# A minibinder against a Pseudoalteromonas helix-hairpin-helix protein

Target sequence: MLKQIWNIGFLVLLLTFNNAAQAQAVKNIETSTLQVNVNTAAVDELMKLPGIGKSKAQAIVDSREREGLFFNIQELARVKGIGTGLIDKIEAHVVLE

Starting binder sequence: SENYTEEELRAIERRVRERVSRFAERFYRRVKARAGEGLDADPVYREYYEEAKAVYMSFSGEDEKRFAARALYERFREIIAYVAEVQRAQA

Predicted complex (target, then binder):
């Protein structure tokens, strides 16, 4: 009886502690693993990139419509409002494939 | 580029688009052959990108590459639309 109550209390504590840690870890993993495909993503997905608001996101879409696929990250510099500084900021989160 | 007349540029674009179209039609047929098993978008898009990049790199001229990048994107939109349609039918 007492031994079972102790085990249940410990298990509940582990579950509550692990749930909070798991929630934070999932959130951190989501933000650290953000990957946006600039050849396929819609405006709202592109806007998840730091420093990319609606205007720059639309410019990316317009650029691929007019000028075609991006075959390397530095080609984002062809997009109005996107320079090398912004490219450096987002390159960890950009995929092309 | 500045080395071509407008007529020459149109001829180059037409040849580039024909080659891209043949690639895209072959790729589309491969995707269609797999559609009955269900399609995952990411593998299809990754395959297209890698093969499209090879097609793009097969051109040596800057005008050819520019035309190829545009044509490859246009055909990619068709593939994306098809994959979305298959996935809706599977849902």
């Amino acid at each position: 009886m007492l031994k079972q109550i102790w085990n249940i209390g410990f298990l509940v504590l582990l579950l509550t502690f692990n749930n909070a840690a798991q929630a934070q870890a999932v959130k951190n993993i989501e933000t650290s693993t953000l990957q946006v495909n600039v050849n396929t993503a819609a405006v709202d997905e592109l806007m998840k990139l730091p420093g990319i608001g609606k205007s720059k996101a639309q410019a990316i879409v317009d650029s691929r419509e007019r000028e075609g696929l991006f075959f390397n990250i530095q080609e984002l510099a062809r997009v109005k409002g996107i320079g090398t500084g912004l490219i450096d900021k987002i390159e960890a989160h950009v995929v092309l494939e | 580029s500045e080395n071509y007349t407008e007529e020459e540029l149109r001829a180059i674009e037409r040849r580039v688009r024909e080659r891209v179209s043949r690639f895209a039609e072959r790729f589309y047929r491969r995707v269609k052959a797999r559609a009955g098993e269900g399609l995952d978008a990411d593998p299809v898009y990754r395959e297209y990108y890698e093969e499209a990049k090879a097609v793009y790199m097969s051109f040596s001229g800057e005008d050819e590459k520019r035309f190829a990048a545009r044509a490859l994107y246009e055909r990619f939109r068709e593939i994306i639309a098809y994959v979305a349609e298959v996935q809706r039918a599977q849902a």

The target is a helix-hairpin-helix DNA-binding motif class 1 domain-containing protein from Pseudoalteromonas, or possibly one domain of it. Its site includes the helical stretch Arg64 to Glu67, the following loop from Gly68 to Phe71, and the loop residues Asn37, Asn39, Thr40, Leu96 and Glu97. Helix 2 of the 91-residue binder faces target Phe71 and the target's C-terminus, while helix 3 lies along target Arg64 to Leu69.

All structures and changes in binding here are computed predictions, not experimental observations. Each candidate is made from the working design, the best so far, and is compared with it.

## The acidic edges of the site

E50R raises computed binding. Binder Glu50 puts a negative charge near target Glu97, whereas Arg50 brings a positive one and only grazes that residue. With so little contact, relief of repulsion is the likely explanation. The swap enters the working design.

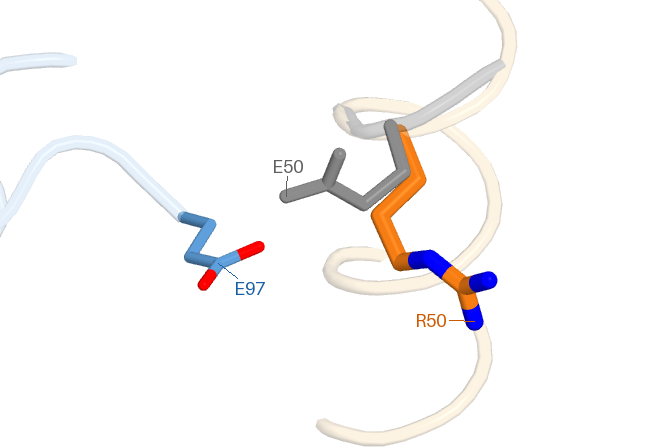
E50R beside target Glu97, with the old side chain in gray, the new one in orange and the target in blue. In every panel, a dashed line is a polar contact in that particular model; the text goes by what most predictions agree on, which may be fewer bonds.

With F76L and R77K together, computed binding goes up, and both are kept. Binder Phe76 rests against target Thr40 and Leu69; the smaller Leu76 only brushes them, and binder Ile80 now meets Thr40. Binder Lys77 retains the arginine's salt bridge to target Glu65 and adds packing there. Neither swap can be credited alone.

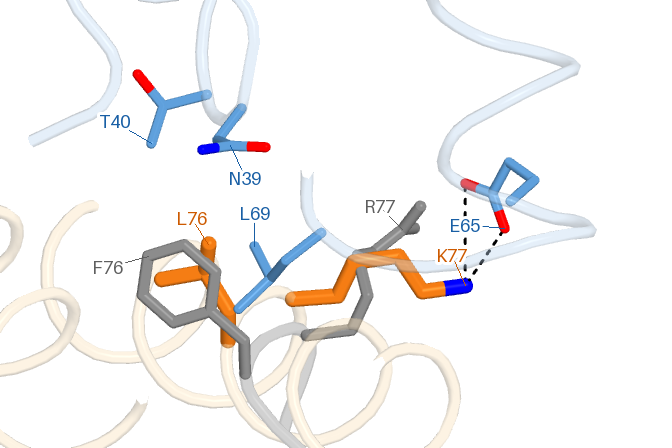
F76L and R77K with target Asn39, Thr40, Glu65 and Leu69.

The pair R66Y and K77N is expected to hurt badly and is dropped. The candidate has no reliably predicted placement on the target. In the working design, binder Arg66 hardly reaches target Glu67, while binder Lys77 pairs with target Glu65. Neutral asparagine cannot form that salt bridge, though the new tyrosine may also contribute to the loss.

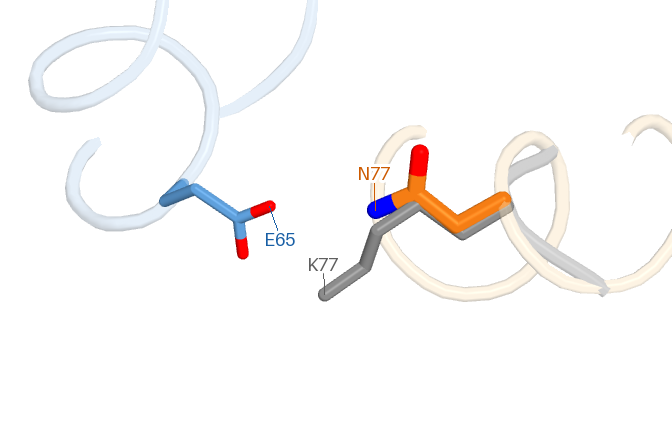
K77N near target Glu65, with the candidate overlaid on the working design's pose.

R66K leaves computed binding about level, so binder Arg66 stays. Both side chains are positive and make only glancing contact with target Glu67, so little changes at the interface.

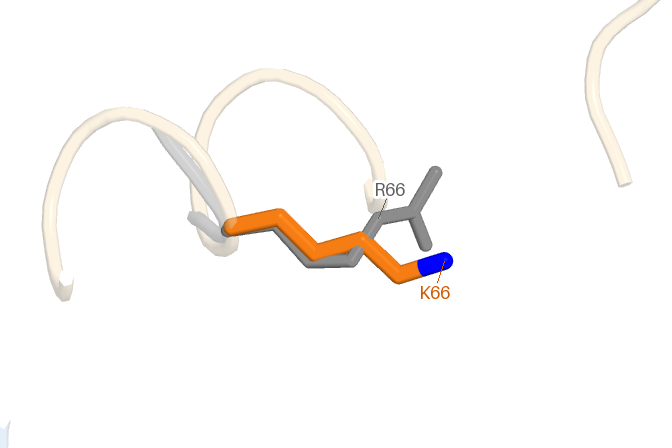
R66K, with no target residue near enough to be drawn.

## Along the target's helix and Phe71 loop

Combining R70K with Y73Q sends computed binding far down, and neither is kept. Binder Arg70 lies against target Arg66 and Glu67, which Lys70 merely skims. Binder Gln73 still touches target Arg64, Gly68 and Leu69, but lacks the tyrosine's hydrogen bond to Arg64 and its packing against target Glu65. Binder Ile80 also leaves target Thr40. Either swap could account for the fall.

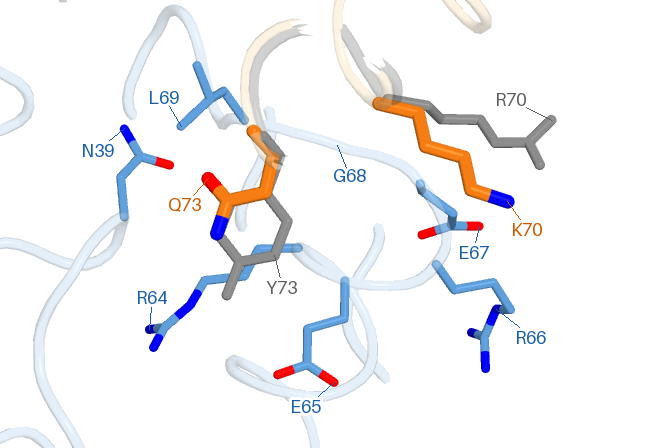
Y73Q and R70K with target Asn39 and Arg64 through Leu69.

For R46Y with R70F, the outcome is a steep drop in computed binding, and the working design stands. Binder Arg46 normally contacts target Glu97, and binder Arg70 contacts target Arg66 and Glu67. Rigid, uncharged rings may suit these partly acidic surfaces poorly, but there is no dependable model of the complex to show which swap matters.

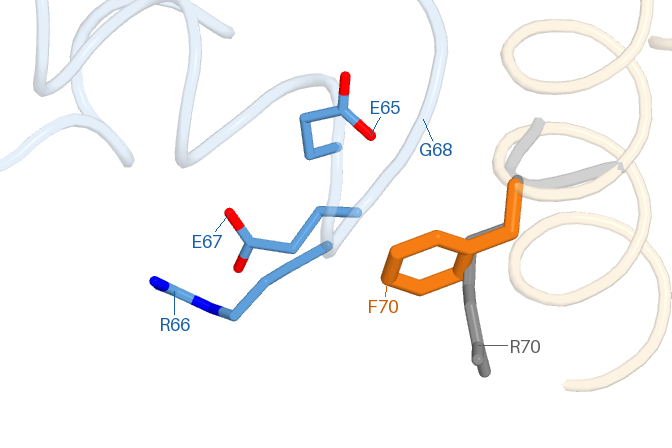
R70F superimposed on the working design's pose, beside target Glu65 through Gly68.

Y49R plus A69L is expected to hurt severely and is set aside, with its binding geometry uncertain. Both original residues hydrogen bond to the target's main chain: binder Tyr49 to target Phe71, and binder Ala69, through its own backbone, to target Leu69. The swaps may disturb either attachment or both.

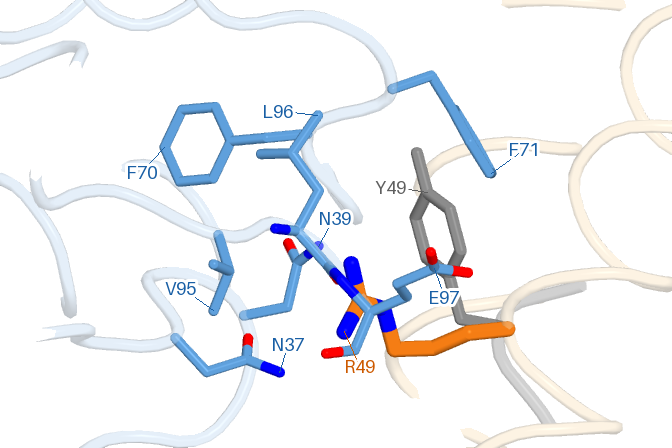
Y49R laid onto the working design's pose, near target Asn39, Phe71, Leu96 and Glu97.

On its own, A69E lowers computed binding sharply and is rejected. Binder Ala69 sits against target Gly68, where the two backbones come close enough to bond. Glutamate probably lacks room there and adds negative charge to an acidic region. No trustworthy pose is available to confirm either idea.

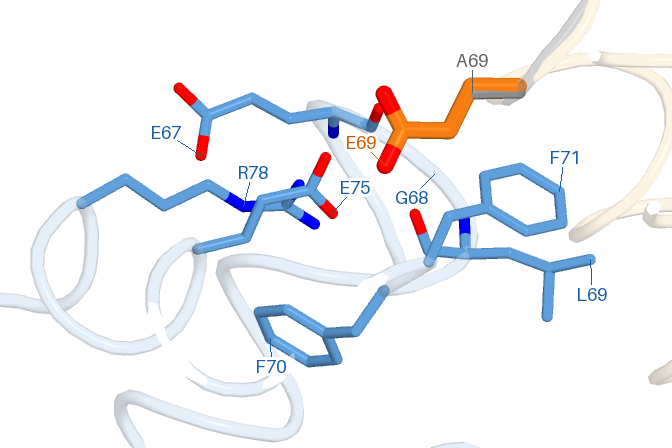
A69E overlaid on the working design's pose, with target Glu67 through Phe71, Glu75 and Arg78.

Computed binding hardly moves with E2P and K77R, which are not carried forward. Binder position 2 lies in a loop and has no lasting target contact as either residue. Binder Arg77 only grazes target Glu65, losing the lysine's salt bridge. A nearby positive charge may be enough here.

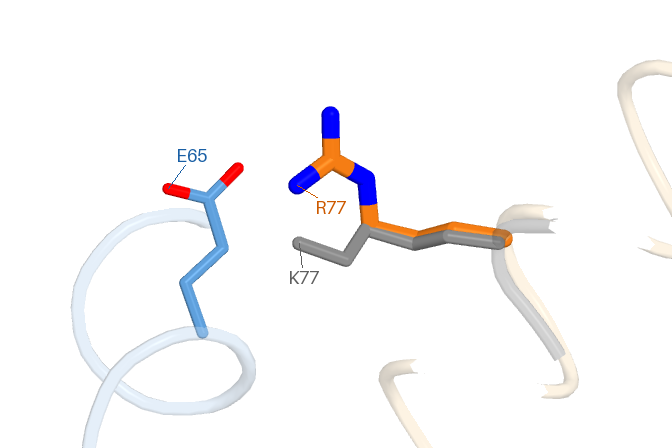
K77R next to target Glu65.

K53S with A69L brings a large fall in computed binding, and the pair is discarded. The binder cannot be placed with confidence. Serine is probably too short to replace binder Lys53 against target Phe71, and leucine may crowd the spot where binder Ala69 meets target Gly68. Both candidates containing A69L fare badly, but neither isolates it.

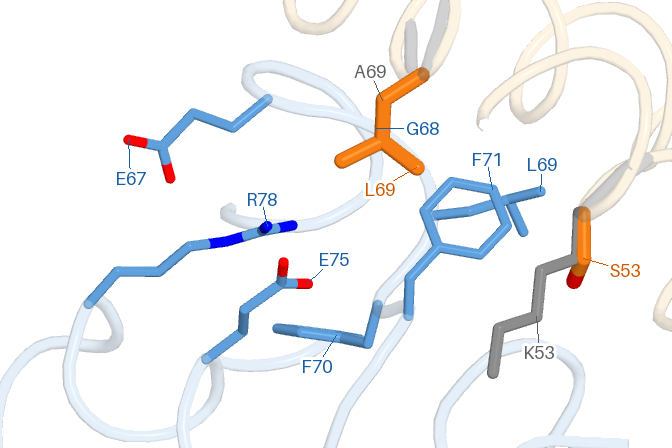
A69L and K53S on the working design's pose, with target Glu67 through Phe71, Glu75 and Arg78.

R50M and L72F together are expected to make little difference, and neither is adopted. Binder Met50, like the arginine, just reaches target Glu97. Binder Phe72 sits more fully against target Phe71 than the leucine does, and binder Ala52 and Ala69 also gain contact with that ring. Meanwhile binder Lys77 loses packing against target Glu65, so gains and losses may cancel.

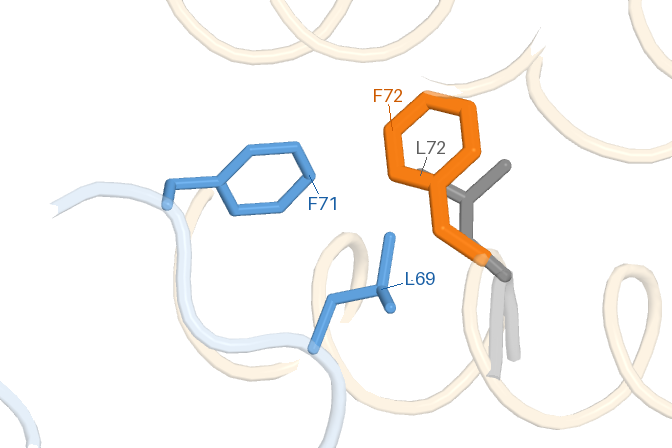
L72F with target Leu69 and Phe71.

Taken alone, Y49R drives computed binding far down, so the tyrosine stays. Binder Arg49 keeps a hydrogen bond to the backbone of target Phe71 and adds one to that of target Leu96, but gives up packing against target Glu97. Elsewhere, binder Tyr45 gains contact with target Asn37 and Asn39, and binder Ile80 loses target Thr40. The added hydrogen bonds apparently cannot replace the fit of the aromatic ring.

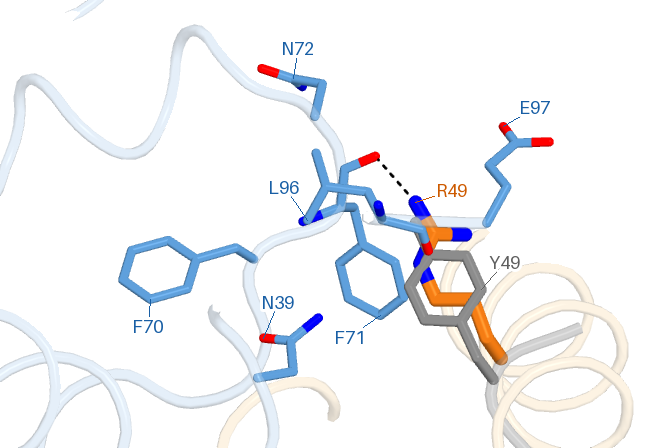
Y49R among target Asn39, Phe71, Leu96 and Glu97.

R50N has no appreciable effect on computed binding, and binder Arg50 is retained. Asparagine touches target Glu97 as lightly as arginine does. That a neutral residue serves about equally well suggests that E50R helps mainly by removing a negative charge.

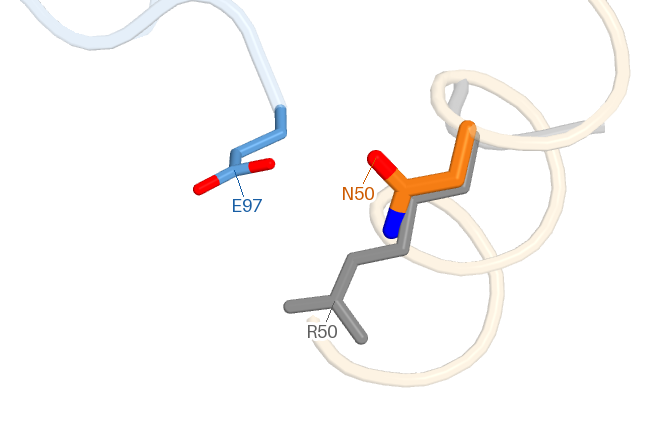
R50N beside target Glu97.

## The Thr40 loop and the binder's tyrosines

I80R is expected to help and joins the working design. Binder Arg80 rests against target Thr40, as the isoleucine does. Elsewhere, binder Tyr45 now settles against target Asn37 and Asn39 and hydrogen bonds to the latter. The benefit may be partly indirect, since the contact at position 80 does not itself explain it.

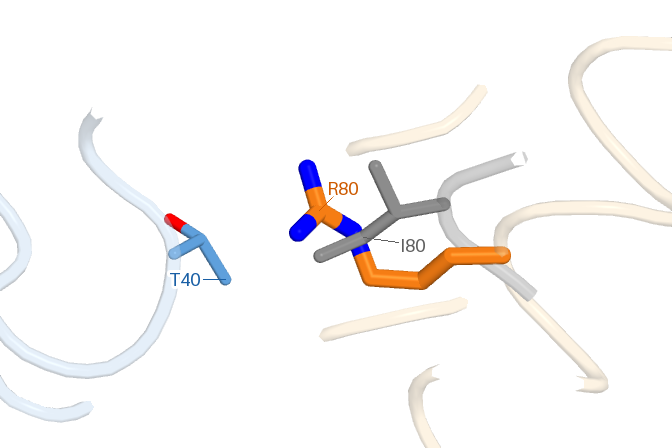
I80R beside target Thr40.

Computed binding falls steeply with Y73M, which is not kept. Binder Met73 still lies against target Arg64, Gly68 and Leu69, but loses the tyrosine's hydrogen bonds to target Arg64 and Glu65, along with its packing against Glu65. Binder Tyr45 also lets go of target Asn37 and Asn39. Hydrophobic contact alone seems insufficient at position 73.

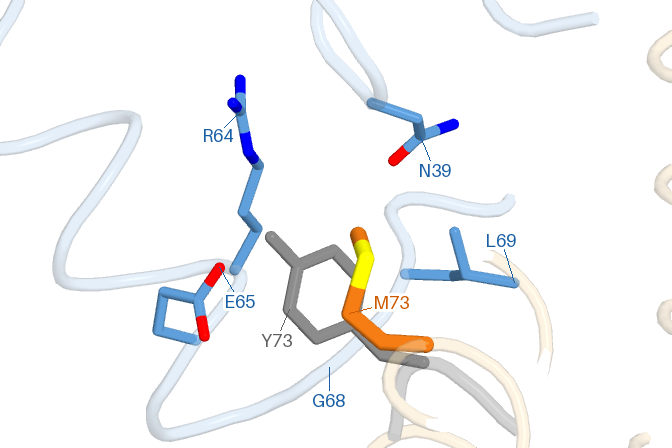
Y73M with target Asn39, Arg64, Glu65, Gly68 and Leu69.

R80H lowers computed binding, so the arginine remains. Binder His80 makes no sustained target contact, and binder Arg50 loses its packing against target Glu97. Histidine's shape may keep it from meeting target Thr40, which both arginine and isoleucine manage.

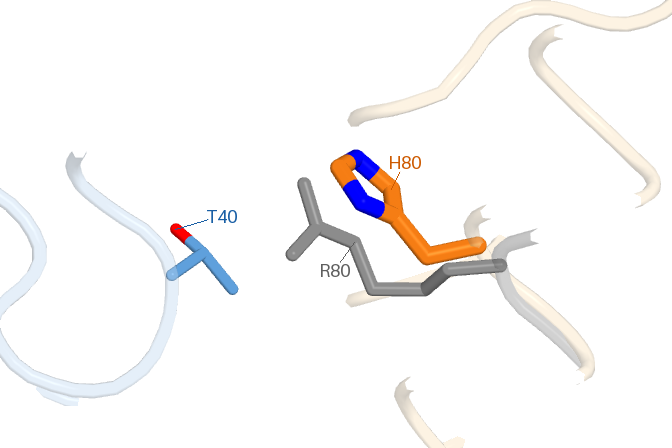
R80H near target Thr40.

The Y49M swap is expected to hurt and is left out. Binder Met49 contacts target Asn39, Leu69 and Glu97, but loses the tyrosine's packing against target Phe71 and Leu96 and its hydrogen bond to the Phe71 backbone. Binder Tyr45 also loses target Asn37 and Asn39. New contacts from binder Leu72 to target Leu69 and binder Arg80 to the target Thr40 backbone may soften the loss, which is smaller than with Y49R.

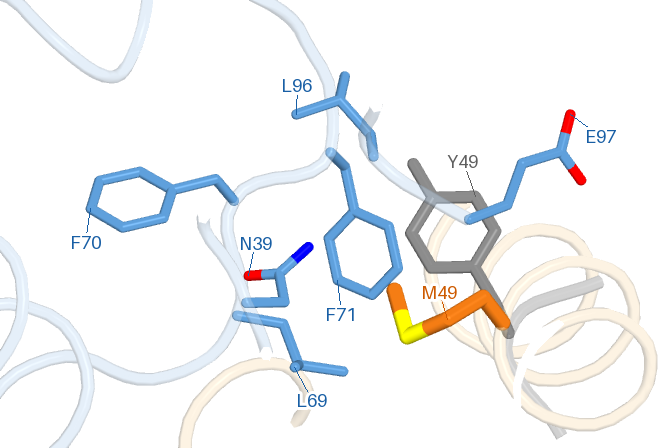
Y49M among target Asn39, Leu69, Phe71, Leu96 and Glu97.

With Y48R, computed binding goes down a long way, and the candidate is dropped. Binder Tyr48 only brushes target Leu69, and Arg48 has no persistent target contact. Yet the binder shifts on the target, and its Tyr45 parts from target Asn37 and Asn39. Tyr48 may therefore support the shape of the binding face.

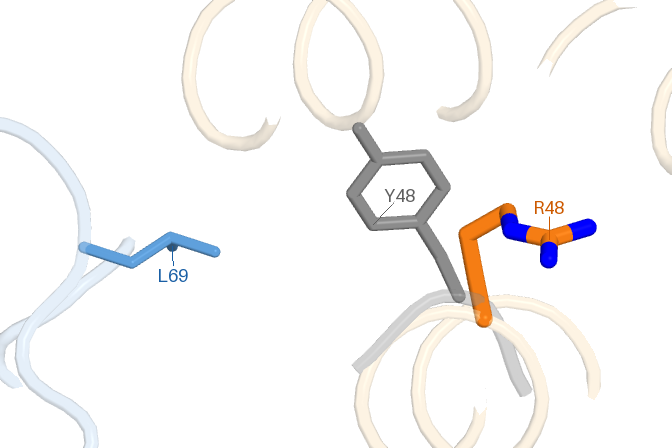
Y48R near target Leu69.

Y73W keeps computed binding roughly unchanged, and the working design retains its tyrosine. Binder Trp73 covers the same target residues, Arg64, Glu65, Gly68 and Leu69, and hydrogen bonds to Glu65 and the Arg64 backbone. Although binder Ala69 loses packing against target Gly68, another aromatic side chain with a polar group appears to do the same job.

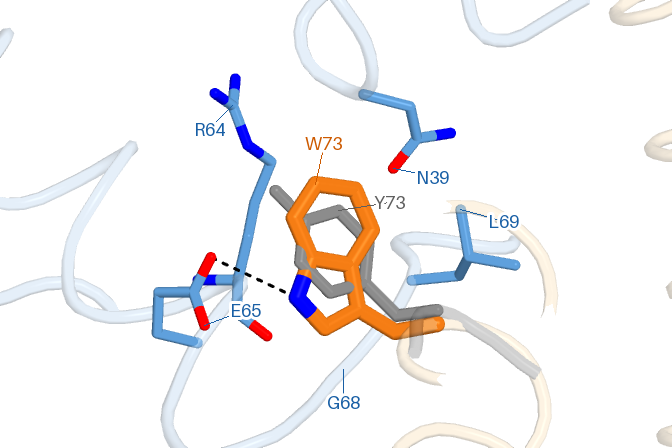
Y73W with target Asn39, Arg64, Glu65, Gly68 and Leu69.

## The whole interface

The best design overall carries E50R, F76L, R77K and I80R. Its computed binding is far above that of the start, and its interface is predicted with confidence.

Final binder sequence: SENYTEEELRAIERRVRERVSRFAERFYRRVKARAGEGLDADPVYREYYREAKAVYMSFSGEDEKRFAARALYERLKEIRAYVAEVQRAQA

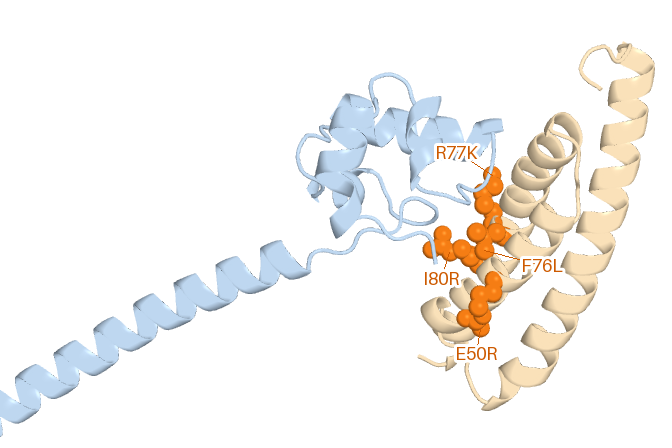
The final complex, with the target in pale blue, the binder in pale orange and the side chains that differ from the start as orange spheres.

The predictions favor aromatic side chains that both pack and hydrogen bond at binder positions 49 and 73. Tyr49 spans target Phe71, Leu96 and Glu97, while tyrosine or tryptophan at 73 engages target Arg64 and Glu65. They also favor a small residue at binder position 69, where alanine bonds backbone to backbone with target Leu69. Binder Ala52, Lys53, Tyr56 and Leu72 surround target Phe71 in the model, binder Tyr45 covers target Asn37 and Asn39, and binder Tyr48 is worth keeping despite its slight contact.

Around the edges, the favored binder has Arg80 against target Thr40 and a positive residue at 77 near target Glu65. It also retains Arg46 and Arg70, although the evidence for positions 46, 70 and 77 comes only from paired swaps. Binder position 50 can be positive or neutral.

The predictions argue against a negative charge at binder position 50, glutamate and probably other larger residues at 69, and histidine at 80. They also disfavor replacing the rings at binder positions 48, 49 and 73 with flexible, nonaromatic side chains.